Biochemist: The target is an acylphosphatase-like domain-containing protein from Niabella, possibly just one domain of it: MITIEISIKGAPVHAAILEQLEQKARELSITGTLTRNSDGTSVLLSSGTEADVTNYVNWFENLSRQQGFRPEVKNIAFKAFYKFSVS

The starting binder is a nanobody: QVQLQESGGGLVMTGGSLRLSCAVSGRTDSINIVAWFRQAPGKEREFVSGMLWSFELTYSADSVKDRFTISRDKTKNTVYLQMNSLKPEDTAVYYCAAAEYTDDSGTSFKGQKYYWGQGTQVTVSS

Predicted structure:
Amino acid sequence: MITIEISIKGAPVHAAILEQLEQKARELSITGTLTRNSDGTSVLLSSGTEADVTNYVNWFENLSRQQGFRPEVKNIAFKAFYKFSVS
Amino acid sequence: QVQLQESGGGLVMTGGSLRLSCAVSGRTDSINIVAWFRQAPGKEREFVSGMLWSFELTYSADSVKDRFTISRDKTKNTVYLQMNSLKPEDTAVYYCAAAEYTDDSGTSFKGQKYYWGQGTQVTVSS
Repeated sequence: MITIEISIKGAPVHAAILEQLEQKARELSITGTLTRNSDGTSVLLSSGTEADVTNYVNWFENLSRQQGFRPEVKNIAFKAFYKFSVS
Repeated sequence: QVQLQESGGGLVMTGGSLRLSCAVSGRTDSINIVAWFRQAPGKEREFVSGMLWSFELTYSADSVKDRFTISRDKTKNTVYLQMNSLKPEDTAVYYCAAAEYTDDSGTSFKGQKYYWGQGTQVTVSS
């Protein structure tokens, strides 16, 4: 089990993209949070098995190229979540 | 076009270690994933270990995850597979592979469309 922090810059995360993030997280058994900051940046925390999180981050990288996001990824200490939540 | 060249294969005793190298050249700015696969005689090619190129986030097959480590040297565009505690069942041709970014955001390292290296033989003897 690992947790990856993704800082999302370059463009805001709109409602349609939020739905995609949640749906893919359910598909890959990812738990975590998306926090949208008032300055237009967002932080995505993704927890799961190494395989599942790596696949989720790969999917998100490809989405980011399409949406104009500038993601920054780092591995952080594992955090447990009950589900994937948006705030 | 991406070109891949493996090296470092050879004969090693059970319990030994070997480090494979993969030189990545050509159009490297479009690379999304670099991975190692292997194929033993009479078997299908199988995923061993892979890396998201930009983030260096890695994933290895369960059968090798405690023994094999994928890494890279950014200054040389070189990917490594460190293989420890080798067993006879690890005997195979090992292939380096690279996948480019795609609009299809596949979720599995195994299912990507890869460019392939020529392969390097690893033989683990008793």

Where does it sit?

Structural biologist: Against a largely helical surface that includes target Thr54, Val57, Asn58 and Glu61, beside strand residues Ile4, Pro71 and Val73. Numbering is sequential along each chain, not an antibody scheme. All structures and outcomes here are predicted, not measured.

Biochemist: How does Phe55→Tyr, in the binder's CDR2, alter the interaction?

Structural biologist: The predicted interaction is greatly diminished. Phe55 rests against target Val57, Glu61, Pro71 and Val73, whereas the mutant has no reliable placement. That mostly nonpolar patch may resist burying a hydroxyl. The starting design remains the incumbent, our best so far.

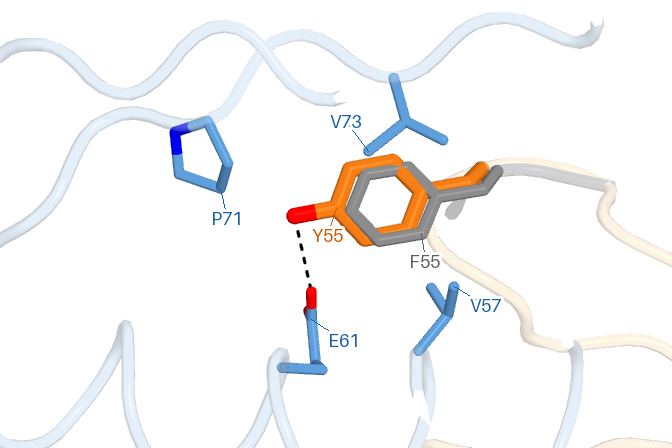
Phe55→Tyr beside target Val57, Glu61, Pro71 and Val73, with the old side chain gray, the new orange and the target blue. Here and below, any dashes link polar atoms that lie close in one sampled model; the text counts only contacts that most of the models share.

Biochemist: How does Tyr101→Phe with Gln112→Lys, both in CDR3, fare?

Structural biologist: It fares better in the predictions and becomes the incumbent. Phe101 gives up tyrosine's hydrogen bond to target Glu61, but still lies against Glu61 and Arg65 and adds Asn62, which binder Ser105 now touches too. Gln112 only grazes target Asn58; Lys112 grazes Asn62 as well. Either substitution could be responsible.

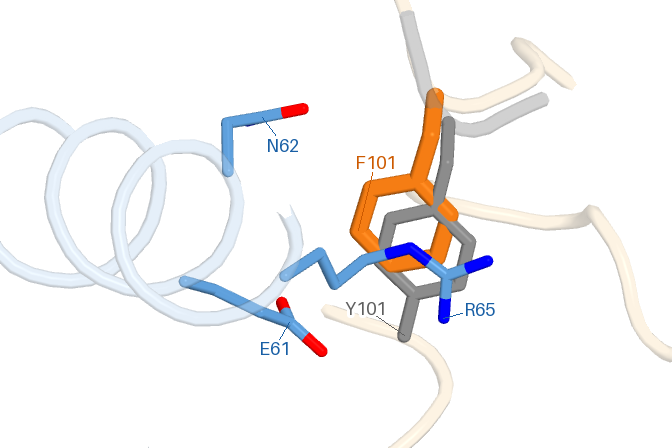
Tyr101→Phe beside target Glu61, Asn62 and Arg65.

Biochemist: What do Leu52→Ile in CDR2 and Ser105→Pro in CDR3 do to affinity?

Structural biologist: They raise predicted affinity, and both carry forward. Ile52 meets target Thr54, Val57 and Asn58, just as leucine does. Pro105 keeps serine's contact with target Asn62 and also reaches Trp59. Proline may stiffen the loop, but the pair shares the credit.

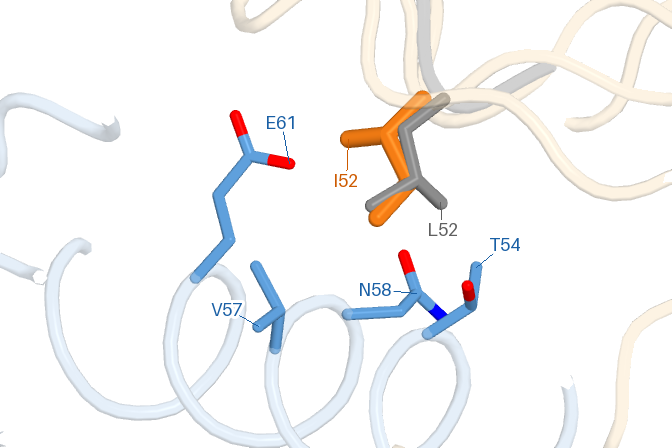
Leu52→Ile beside target Thr54, Val57, Asn58 and Glu61.

Biochemist: How does Phe109→Ile in CDR3 change the interaction?

Structural biologist: The modelled interaction is greatly enhanced, making this the incumbent. Phe109 touches only target Thr54; Ile109 also nestles against Asn55 and Asn58, with a backbone hydrogen bond to Asn55. Binder Lys112 gains a hydrogen bond to Asn58. The smaller, branched side chain probably lets the loop settle closer to the helix.

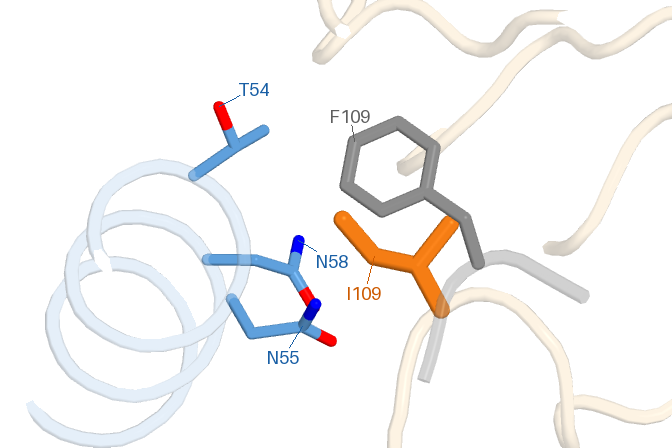
Phe109→Ile beside target Thr54, Asn55 and Asn58.

Biochemist: How does Phe55→Gln with Leu57→Met, both in CDR2, compare?

Structural biologist: It is predicted to fare far worse, with no dependable pose. In the incumbent, Phe55 covers its patch while Leu57 meets target Ile4, Thr54 and Val57. A polar amide and a more flexible chain may cover that surface poorly, though their effects can't be separated.

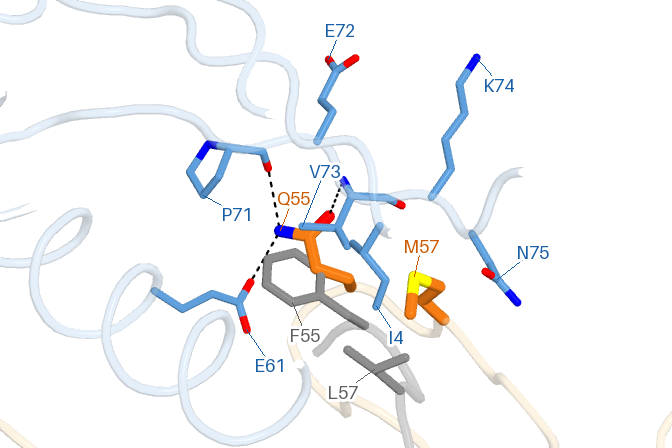
Phe55→Gln and Leu57→Met near target Ile4, Glu61, Pro71 and Val73.

Biochemist: Tell me what Asp103→Asn and Lys112→Tyr, in CDR3, do to affinity.

Structural biologist: They sharply lower expected affinity. In the incumbent, Asp103 has a backbone hydrogen bond with target Gln66, and Lys112 bonds to Asn58. The mutant can't be placed confidently. Both charges disappear and a bulky ring arrives, any of which might matter.

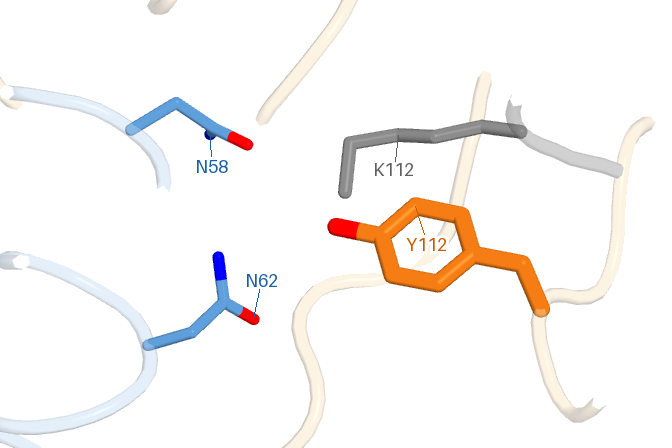
Lys112→Tyr, laid onto the incumbent's pose, beside target Asn58 and Asn62.

Biochemist: How does Leu57→Tyr alter the interaction?

Structural biologist: The computed interaction is greatly diminished. Tyr57 hydrogen-bonds to target Thr54 but loses leucine's contact with Ile4. Binder Asn32, Ile52 and Ser54 make new contacts with target Glu61, while Ile33, Ile52 and Tyr59 part from target Asn58, Thr54 and Glu50, respectively. The larger ring seems to shift the binder out of register.

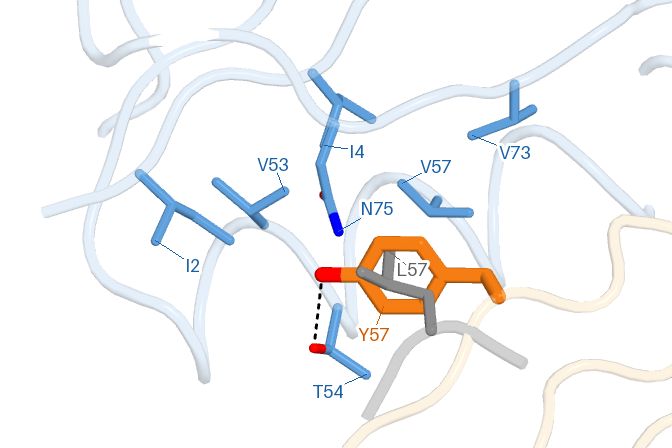
Leu57→Tyr near target Ile4, Thr54, Val57 and Val73.

Biochemist: How does Asn32→Leu in CDR1 fare together with Ile52→Thr?

Structural biologist: Far worse, by prediction, and no convincing pose emerges. Leucine's side chain can't reproduce Asn32's hydrogen bond to target Asn58, and threonine offers less nonpolar surface than Ile52 to target Thr54, Val57 and Asn58. Either loss could explain it.

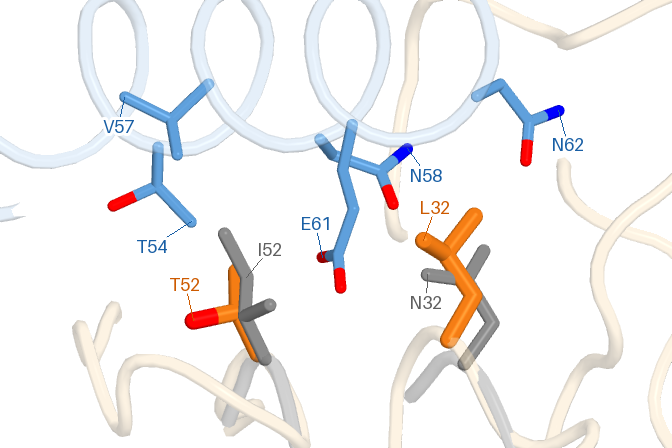
Asn32→Leu and Ile52→Thr near target Thr54, Val57, Asn58 and Glu61.

Biochemist: What does Asn32→Ser do to affinity?

Structural biologist: It lowers predicted affinity steeply. Yet serine keeps the hydrogen bond to target Asn58, and binder Thr102 gains a backbone hydrogen bond with Asn62. The contacts don't explain this result.

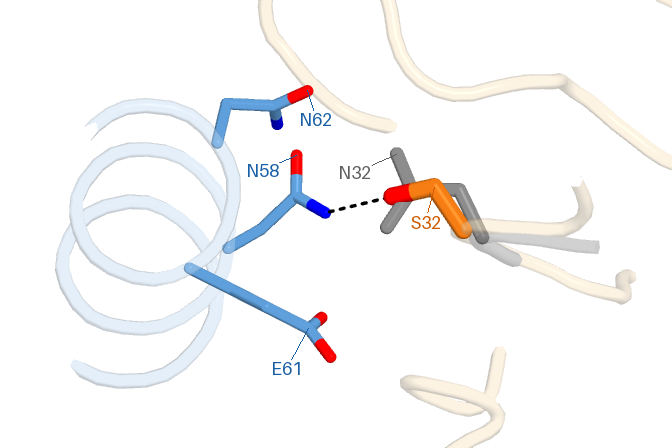
Asn32→Ser beside target Asn58, Glu61 and Asn62.

Biochemist: How does Asp103→Phe affect the interaction?

Structural biologist: The predicted interaction is much diminished. Asp103's backbone hydrogen bond with target Gln66 needn't depend on the side chain, but the mutant has no trustworthy pose. Perhaps a large hydrophobic ring disturbs the loop in these polar surroundings.

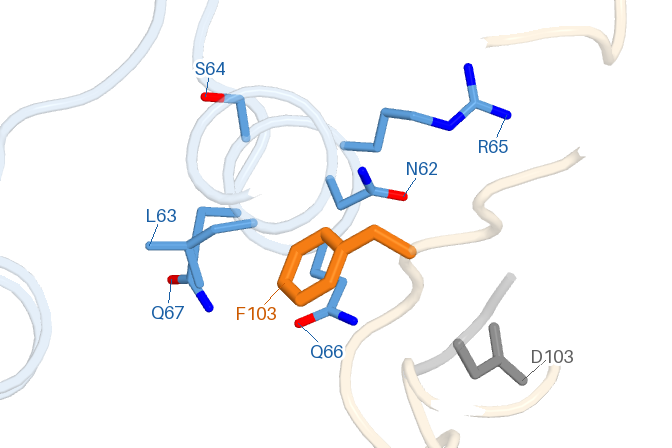
Asp103→Phe, laid onto the incumbent's pose, near target Asn62, Arg65 and Gln66.

Biochemist: How does Asn32→Lys fare against the incumbent?

Structural biologist: It is computed to fare far worse. Asn32 bonds to target Asn58, whereas the lysine mutant's position is uncertain. Target Glu61 offers an opposite charge nearby, but lysine may be too long for the space.

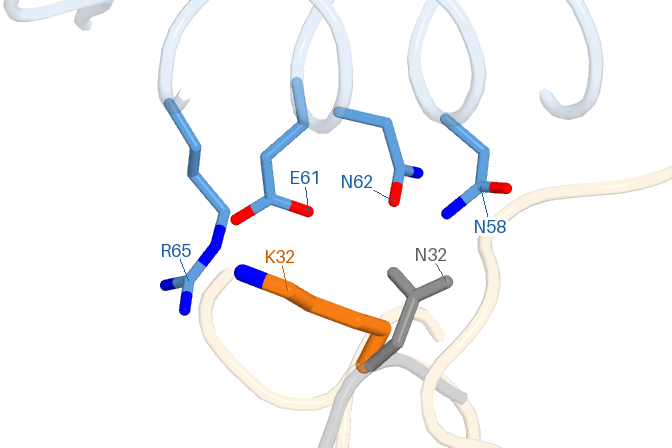
Asn32→Lys, laid onto the incumbent's pose, near target Asn58, Glu61, Asn62 and Arg65.

Biochemist: What happens to affinity with Leu57→Ser?

Structural biologist: Modelled affinity falls sharply. Leucine sits snugly against target Ile4, Thr54 and Val57; serine merely brushes Ile4, Thr54 and Val73. Taken with the tyrosine mutant, this suggests a space suited to a medium-sized hydrophobic side chain.

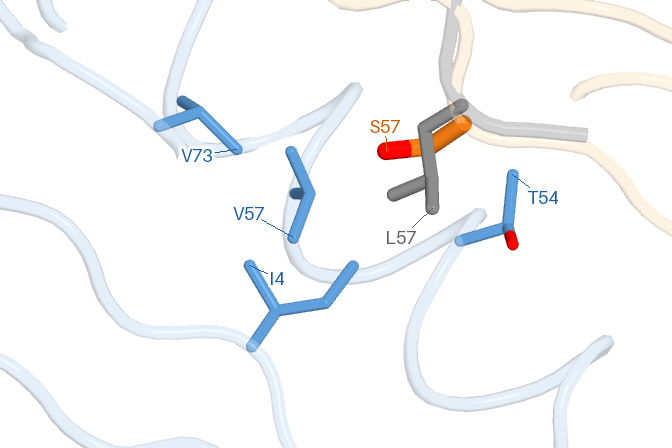
Leu57→Ser beside target Ile4, Thr54, Val57 and Val73.

Biochemist: How does Phe55→Tyr alter the interaction in the present incumbent?

Structural biologist: The predicted interaction is diminished. Tyr55 keeps target Glu61 and Val73 but loses Val57 and Pro71. Binder Asn32 gains a hydrogen bond to Glu61, while Phe101 loses target Asn62. The hydroxyl plausibly keeps the ring from seating fully.

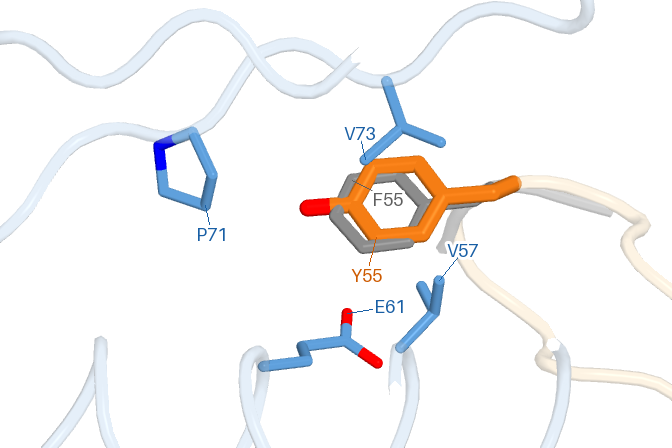
Phe55→Tyr beside target Val57, Glu61, Pro71 and Val73.

Biochemist: How does Phe55→Tyr fare when paired with Phe101→Tyr?

Structural biologist: Worse than the incumbent, in the predictions. Tyr55 retains target Val57 here but still misses Pro71. Tyr101 recovers its hydrogen bond to target Glu61 and leaves Asn62, which forms a backbone hydrogen bond with binder Thr102. The added bonds apparently don't repay the lost packing.

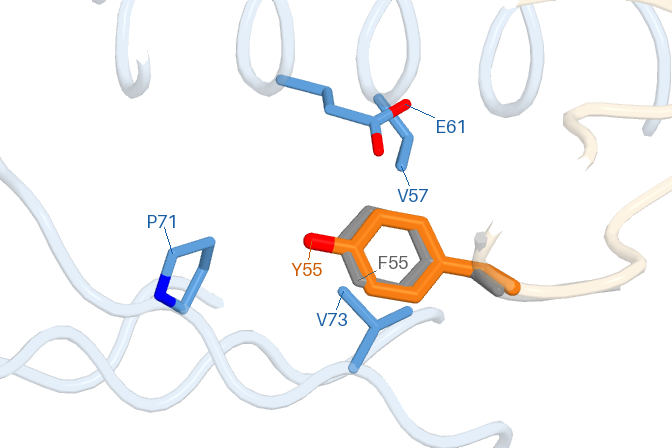
Phe55→Tyr in the double mutant, beside target Val57, Glu61, Pro71 and Val73.

Biochemist: What does Pro105→Tyr do to affinity?

Structural biologist: It greatly lowers expected affinity. In this incumbent Pro105 touches only target Asn62, and tyrosine adds Trp59. However, binder Ile109 loses its packing against target Asn55, and Lys112 its hydrogen bond to Asn58. The ring may displace the rest of CDR3.

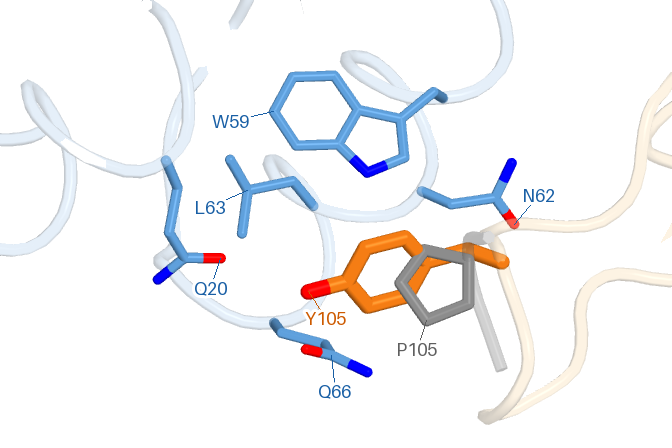
Pro105→Tyr near target Trp59, Asn62, Leu63 and Gln66.

Biochemist: How do Ser54→Gly and Phe55→His, in CDR2, alter the interaction?

Structural biologist: The computed interaction is greatly diminished. Glycine loses serine's hydrogen bond to target Glu61 and makes no lasting contact. His55 bonds to Glu61 and keeps Val73, but leaves Val57 and Pro71. Binder Phe101 parts from target Glu61 and Asn62, though Thr102 gains a backbone bond with Asn62. A looser loop, a more polar ring or both could be responsible.

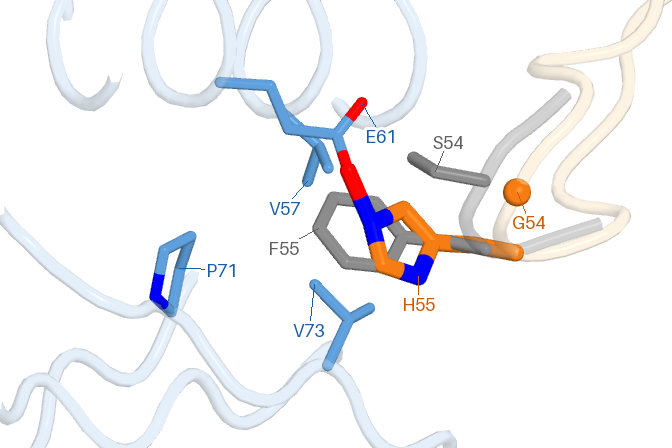
Ser54→Gly and Phe55→His beside target Val57, Glu61, Pro71 and Val73.

Biochemist: Which design is best overall?

Structural biologist: The one carrying Leu52→Ile, Tyr101→Phe, Ser105→Pro, Phe109→Ile and Gln112→Lys. It is predicted to bind far better than the start, with a confidently modelled interface. Its sequence is: QVQLQESGGGLVMTGGSLRLSCAVSGRTDSINIVAWFRQAPGKEREFVSGMIWSFELTYSADSVKDRFTISRDKTKNTVYLQMNSLKPEDTAVYYCAAAEFTDDPGTSIKGKKYYWGQGTQVTVSS

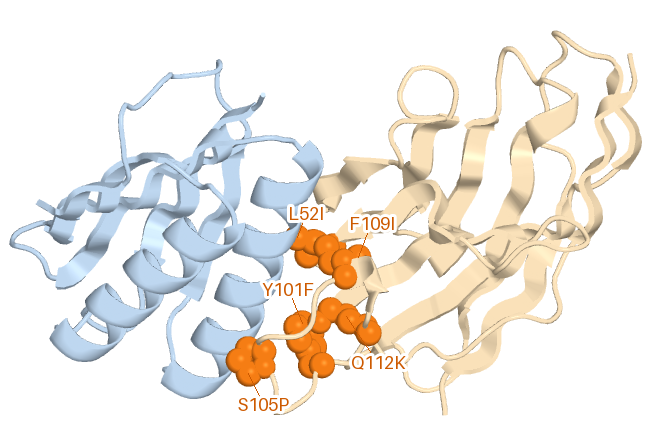
The final complex, with the target pale blue, the binder pale orange and the substituted side chains as orange spheres.

Biochemist: What does this target want from a binder?

Structural biologist: The predictions favor closely fitted hydrophobic side chains in CDR2: Phe55 over target Val57, Pro71 and Val73, Leu57 against Ile4, and Ile52 along the helix. In CDR3 they favor compact Ile109 against target Thr54, Asn55 and Asn58, the only gain traceable to a single substitution. Phe101, Pro105 and Lys112, like Ile52, come from successful pairs.

Around that packing, they favor keeping the polar links: binder Asn32 and Lys112 to target Asn58, Ser54 to Glu61, and Asp103 to Gln66. They disfavor more polar side chains at binder position 55, tyrosine or serine at 57, the tested replacements for Asn32, and aromatic bulk at 103, 105 or 109. An extra hydrogen bond appears to be a poor trade here when it costs established packing.